The binder covers an exposed β-strand, the loop that follows it and the nearby N-terminal segment of its target, a bacterial CO dehydrogenase flavoprotein C-terminal domain-containing protein. All structures and binding outcomes here are computed, not measured.

The target sequence, possibly a single domain, is MAYATALVAYGASVELSGPGGKTRVVPVSDFLLPPDMKRPGDTVIAPNEVLTRVRIPAPGAGTKAAYHKQGERESYDWPLCDVAVVLQMDGQVVRQAAIALGWVAPTPRRAAEAEKLLVGKKLDEELARQVAKAAVGGATPLSKNAYKVPILEAVIRRTVVAASKA

The starting 79-residue minibinder is GESEDYIITFKYKKLKDGYLKVKAPLDEKMKKYYELLKEMTEMMLKKAYGVPNFKVKFKYYDDDDDDGVIIVEEKFKVN

The two are predicted to dock like this:
């Protein structure tokens, strides 16, 4: 799912077509499901539905974005985490922010509280640090993943800064 | 020119031998979404039709491509 995190950050949605030509629109963030031992499948798609479209909102003026993934040395093909940041900038001020985190939860998730810290602000090093800390706090994994927290925080901070300079 | 959303449309054709053909016409501005299109198609077809090893392959049209459309084509047998 290398690019699902980016699609979540861009606010993408899917269209599902079912019986009688009925359609429904589902944000990508809601389309992917956590594993569930009682429910088969990796998405909300029903047995009588097909995926007919992926819709990606047009980027507005001032849109800047960055994406980073961090892999483990022993797990070349599997990232430790990935982060996508999409900013709408007005000069140096962040007008809107989307921060999506992958592989730190069962499905990619927006870091809503961290996003709120950016809105209306000029990005600097201290703000980027605060944003990264808030994002990690909202996406806290199981206790056995505590070694990932400093790595995730660093990747988030780096990605936020990179997006602002893009 | 108003800014419009980008849309990737999946088209399905049932073949006589129990195979399903899927296409996703792409224009040039959608090139950055190639891997997502591949992953979404593979996941959906696996979910909908129980095709555990489905692989999507990109097929590029040569110099005569209409409007830069790129066709993703694959067929797979349905249960």
């Amino acid at each position: 799912m290398a690019y699902a995190t980016a699609l979540v950050a861009y606010g993408a949605s899917v269209e599902l077509s079912g019986p009688g030509g009925k359609t429904r629109v589902v944000p990508v963030s809601d389309f992917l499901l956590p594993p569930d031992m009682k429910r088969p499948g990796d998405t909300v798609i029903a047995p009588n539905e097909v995926l007919t479209r992926v819709r990606i909102p047009a980027p507005g003026a001032g849109t800047k974005a960055a994406y980073h993934k961090q892999g483990e040395r022993e797990s070349y093909d599997w990232p430790l985490c990935d982060v996508a940041v999409v900013l709408q900038m007005d000069g140096q001020v962040v007008r809107q922010a989307a921060i999506a985190l992958g592989w730190v939860a069962p499905t990619p998730r927006r870091a809503a509280e961290a996003e709120k810290l950016l809105v209306g602000k000029k990005l600097d090093e201290e703000l980027a640090r605060q944003v990264a800390k808030a994002a990690v706090g909202g996406a806290t994994p199981l206790s056995k993943n505590a070694y990932k927290v400093p790595i995730l925080e660093a990747v988030i901070r780096r990605t936020v800064v990179a997006a602002s300079k893009a | 020119g108003e800014s419009e959303d980008y849309i990737i449309t999946f088209k399905y054709k049932k073949l006589k031998d129990g195979y399903l053909k899927v296409k996703a016409p792409l224009d040039e501005k959608m090139k950055k979404y190639y891997e997502l299109l591949k992953e979404m198609t593979e996941m959906m077809l696996k979910k909908a039709y129980g095709v555990p090893n489905f692989k999507v392959k990109f097929k590029y049209y040569d110099d005569d491509d209409d409007d830069g459309v790129i066709i993703v084509e694959e067929k797979f047998k349905v249960n």

The binder's first strand pairs with the target's, forming backbone hydrogen bonds from Tyr6, Ile8 and Phe10 to target Ile56, Val54 and Thr52. Its first helix lies against the target's N-terminus. All mutations are in the binder, and the starting design is the initial running best.

Step 1, T9Q+Y12I, is predicted to impair binding. Thr9 packs on target Arg53, while Tyr12, in the second strand, packs on target Val50 and hydrogen-bonds to the Leu51 backbone. Isoleucine lacks tyrosine's ring and hydroxyl, which may matter, but the model cannot place the variant reliably.

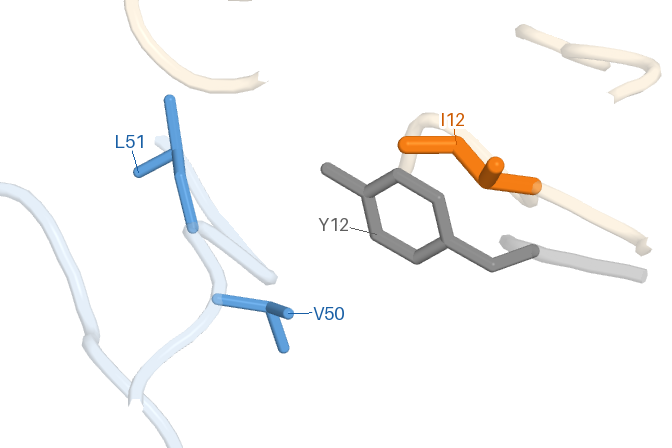
Y12I, overlaid on the earlier pose near target Val50 and Leu51, with the old side chain gray, the new one orange and target residues blue. Each close-up shows one of several predicted models, with close polar atoms joined by dashes; some don't hold up in repeat predictions, and the text doesn't count them.

Step 2, D5M+M44W, is expected to hurt. Loop residue Asp5 rests on target Arg55 and Pro57 and hydrogen-bonds to the Ala58 backbone, and helical Met44 grazes target Leu51. The new pose is uncertain, though losing an acid beside arginine and adding bulk to the helix are both plausible costs.

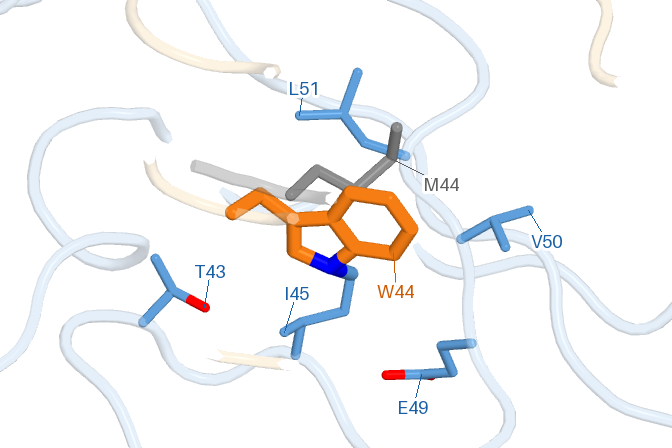
M44W with target Thr43, Ile45, Glu49, Val50 and Leu51.

With Y6L+I8R in step 3, the binder is far less likely to bind, by the model. Both positions pair with the target strand, and Tyr6 also packs on target Pro59. No dependable pose emerges. Arginine may be a poor neighbour for nonpolar target Val54, although Y6L could contribute.

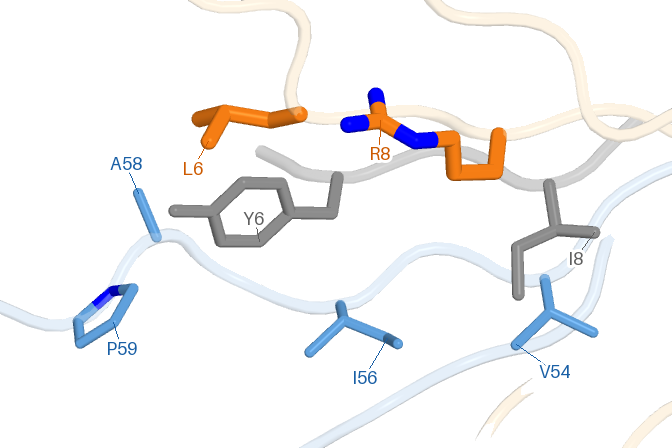
I8R and Y6L, overlaid on the earlier pose beside target Val54, Ile56, Ala58 and Pro59.

Step 4, I8K+K47Y, is expected to reduce affinity sharply. Ile8 again becomes a cation, and helical Lys47, which brushes target Gly41 and Thr43, loses its charge. The binder's placement is unresolved, but the parallel with step 3 suggests that position 8 tolerates positive charge badly.

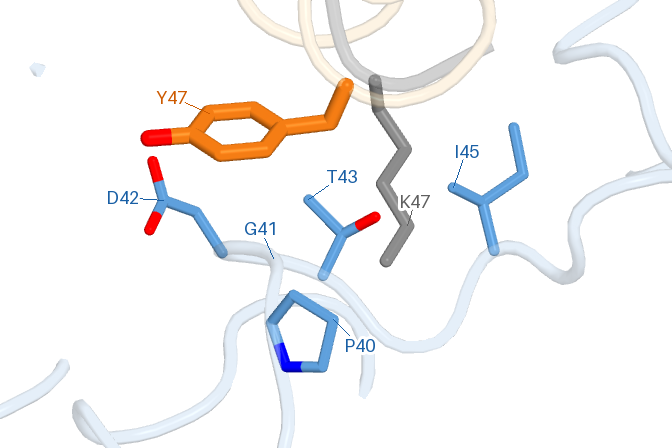
K47Y, overlaid on the earlier pose near target Pro40, Gly41, Asp42, Thr43 and Ile45.

In step 5, E35A+Y49K is predicted to impair binding. These helix residues only skim the target, Glu35 at Tyr3 and Tyr49 at Val50. Such light contacts do not explain the result, and the variant has no trustworthy pose.

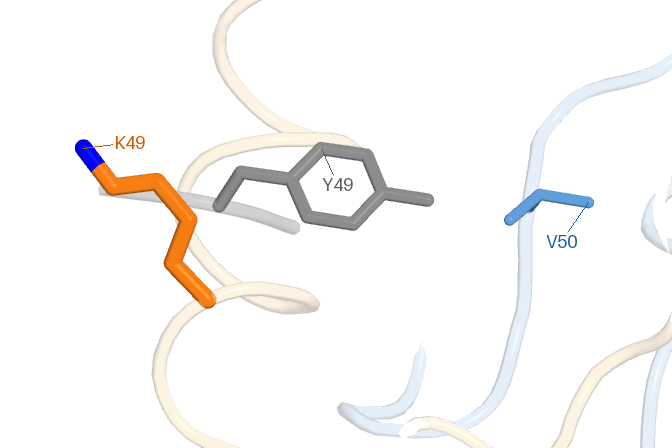
Y49K beside target Val50.

Step 6, E35I+E39S, leaves predicted binding about the same. Both helix glutamates graze target Tyr3. Afterwards Ser39 packs on that ring and Ile35 makes no lasting contact, so neither acid seems essential. The starting design remains the running best.

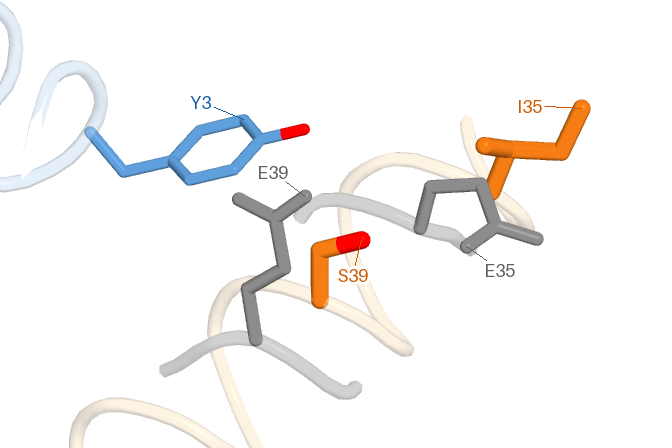
E39S and E35I near target Tyr3, with the old binder overlaid on the new pose.

Y12D+Y33F, step 7, is expected to hurt badly. Helical Tyr33 has no stable target contact and loses only a hydroxyl, whereas Tyr12 trades its ring for a short acid beside target Val50 and Leu51. That makes Y12D the likelier cause, though the modelled complex is too uncertain to confirm it.

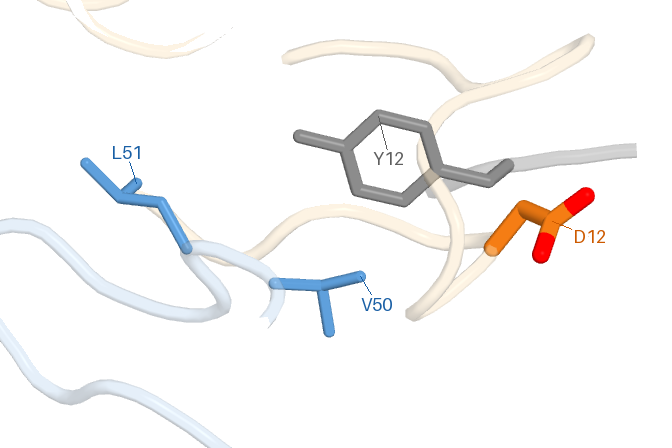
Y12D with target Val50 and Leu51.

For step 8, F10W+A48N, the model predicts greatly impaired binding and finds no convincing pose. Phe10, just past the first strand, packs along target Leu51, Thr52, Arg53 and Val54, so a larger ring may not fit. Helical Ala48 has no steady contact here, but its replacement could also matter.

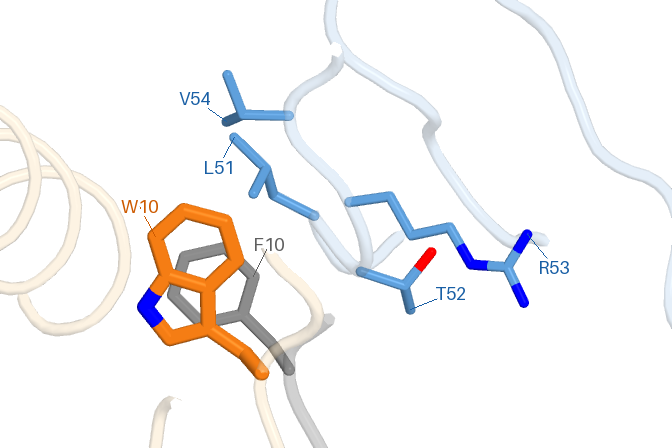
F10W against target Leu51, Thr52, Arg53 and Val54.

Step 9, Y12I+L36Q, makes the design less likely to bind, by the model. Tyr12's ring is again removed from beside target Val50, and helical Leu36, which packs on target Tyr3, turns polar. The new contacts cannot be read reliably, but Y12I has now accompanied a decline with two different partners.

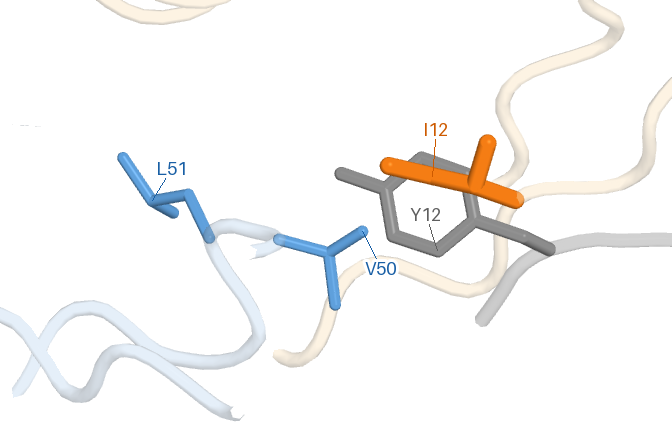
Y12I next to target Val50 and Leu51.

E35K+A48K, in step 10, is expected to reduce affinity. Glu35 only brushes target Tyr3 and Ala48 makes no persistent contact. The helix becomes more positive, but with the pose in doubt, the contacts offer no explanation.

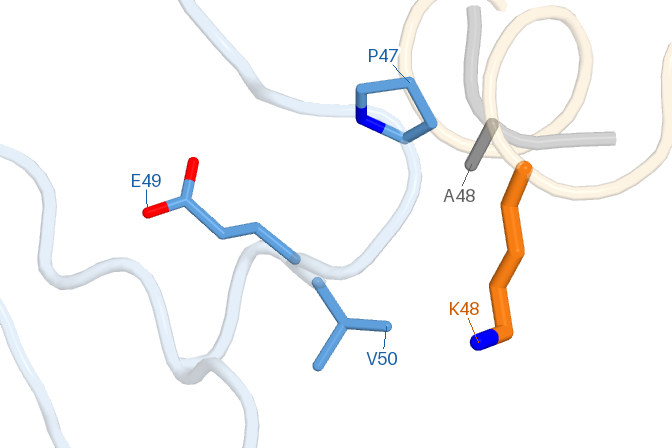
A48K near target Pro47, Glu49 and Val50.

Step 11, I8M+F76P, is predicted to impair binding. Methionine lacks the strand-favouring β-branch of Ile8, the partner of target Val54. Phe76 has no steady target contact, but proline could disrupt the second helix, where it sits. Either might account for the poorly defined complex.

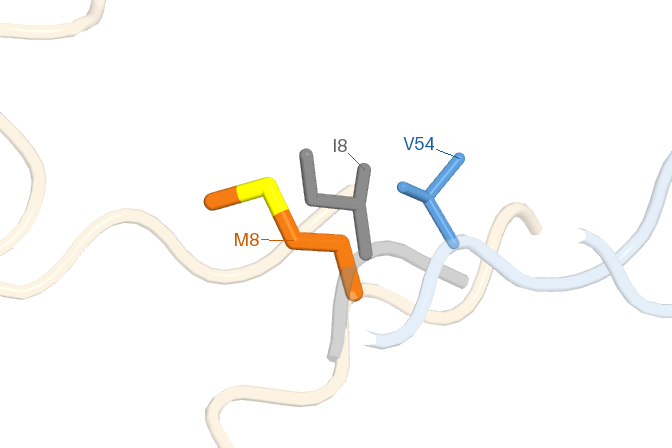
I8M beside target Val54.

Step 12, E39G+G50Q, is expected to help. Gly39 grazes target Tyr3 just as the glutamate did, while position 50, previously without a stable contact, now packs on target Gly41. Glutamine's reach or its greater helix propensity may be responsible, though neither mutation is tested alone. This becomes the running best.

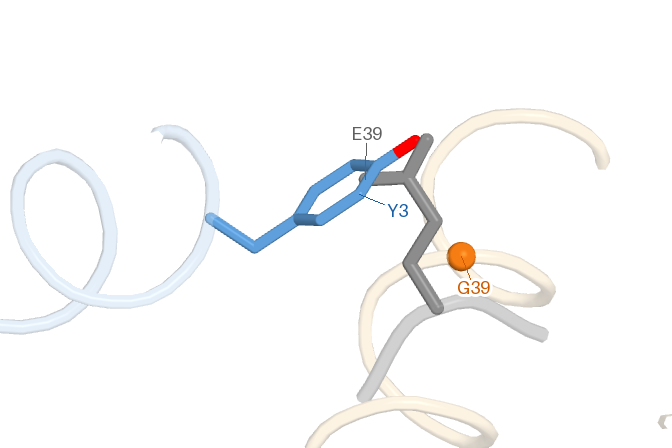
E39G near target Tyr3, with the old binder overlaid on the new pose.

In step 13, Y6M+M40S is predicted to improve binding further. Met6 retains the backbone bond to target Ile56 and adds packing on Ile56 and Pro59. In the helix, Met40 packs on target Tyr3, Leu7 and Ile56, whereas Ser40 keeps only Leu7. Binder Ile8 gains packing on target Val54, and binder Tyr33 on target Pro59. Binder Leu36 shifts from target Tyr3 to Tyr10, and binder Tyr49 leaves target Ile45. A smaller residue at 40 may let the helix and strand settle more closely. Both mutations join the running best.

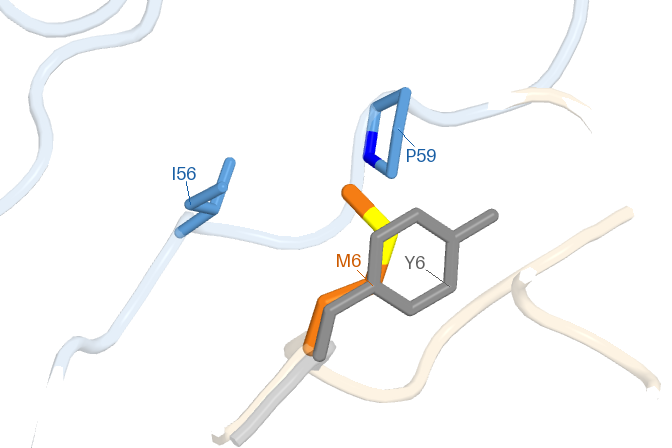
Y6M with target Ile56 and Pro59.

Step 14, L36D+S40W, is expected to reduce affinity greatly. Asp36 gives up the packing on target Tyr10 and only skims Tyr3. Trp40 reaches target Tyr3, Leu7 and Ile56, as Met40 did, yet binder Met6 loses its packing on target Pro59 and binder Ile8 on target Val54. Bulk may be prying the strand away, or the new acid may suit this nonpolar patch poorly.

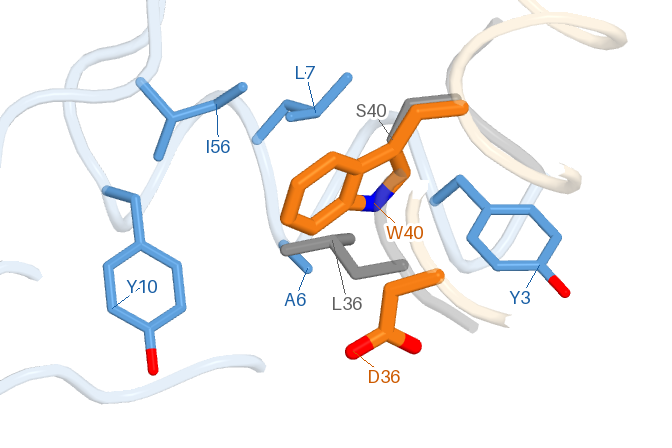
S40W and L36D among target Tyr3, Ala6, Leu7, Tyr10 and Ile56.

With T9D+P52L, step 15 yields a design more likely to bind, by the model. On the first strand, Asp9 turns simple packing on target Arg53 into a salt bridge. Position 52 has no steady target contact before or after, though replacing proline may stabilise its helix. Binder Glu2 gains packing and a backbone bond with target Gly60, and binder Met30 reaches target Pro59. Binder Met43 and Lys47 lose packing on target Ala4 and Asp42, respectively. The salt bridge is a plausible but unisolated cause, and the pair is carried into the running best.

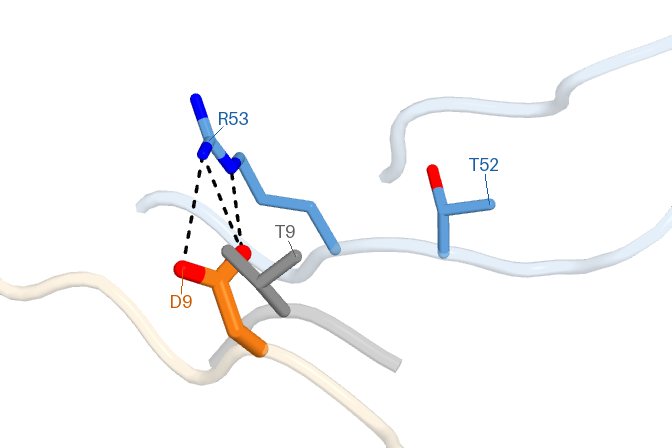
T9D beside target Thr52 and Arg53.

Step 16, I7V+V51S, is expected to hurt. Val7 still packs on target Arg53 and Arg55 from the strand, but helical Ser51 only grazes target Pro40 and Gly41, where valine packed on Pro40. Binder Glu2 and Met30 lose their new contacts, while binder Leu36, Lys47 and Leu52 gain packing on target Ala6, Asp42 and Pro47. Trimming nonpolar surface may have shifted the binder, and the running best stands.

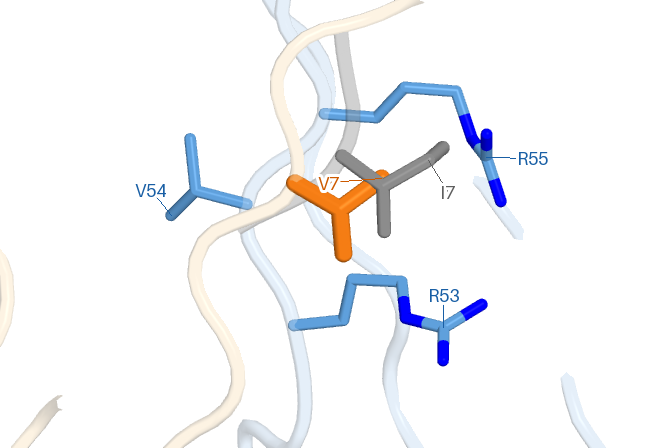
I7V against target Arg53, Val54 and Arg55.

The overall best is the step 15 design, Y6M+T9D+E39G+M40S+G50Q+P52L. It has a confidently modelled interface and is predicted to bind far better than the start.

Its sequence is GESEDMIIDFKYKKLKDGYLKVKAPLDEKMKKYYELLKGSTEMMLKKAYQVLNFKVKFKYYDDDDDDGVIIVEEKFKVN

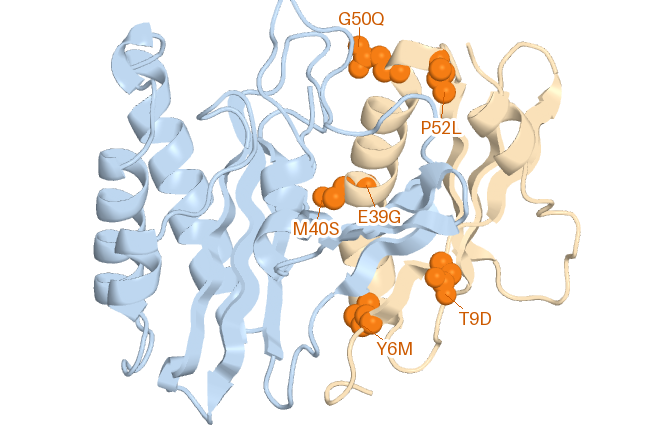
The final complex, with the target pale blue, the binder pale orange and side chains that differ from the start as orange spheres.

Against this target, the predictions favour a binder strand paired with target Thr52, Val54 and Ile56, with nonpolar side chains at binder Met6, Ile7, Ile8 and Phe10, followed by aromatic Tyr12 over target Val50 and Leu51. They favour complementary charges: binder Asp5 with target Arg55, binder Asp9 with target Arg53, and binder Lys47 with target Asp42. On the helix, they favour a small residue at 40, where serine hydrogen-bonds to the backbone of target Thr5 and Ala6. Around it, nonpolar binder Leu36, Leu37, Met44, Ala48 and Val51 cover target residues including Leu7, Tyr10, Phe31 and Pro40. Because every mutation comes paired, the cautions are inferences: avoid positive charge at binder position 8, tryptophan at 10, 40 or 44, loss of the ring at 12, and polar residues at 36, 48 or 51.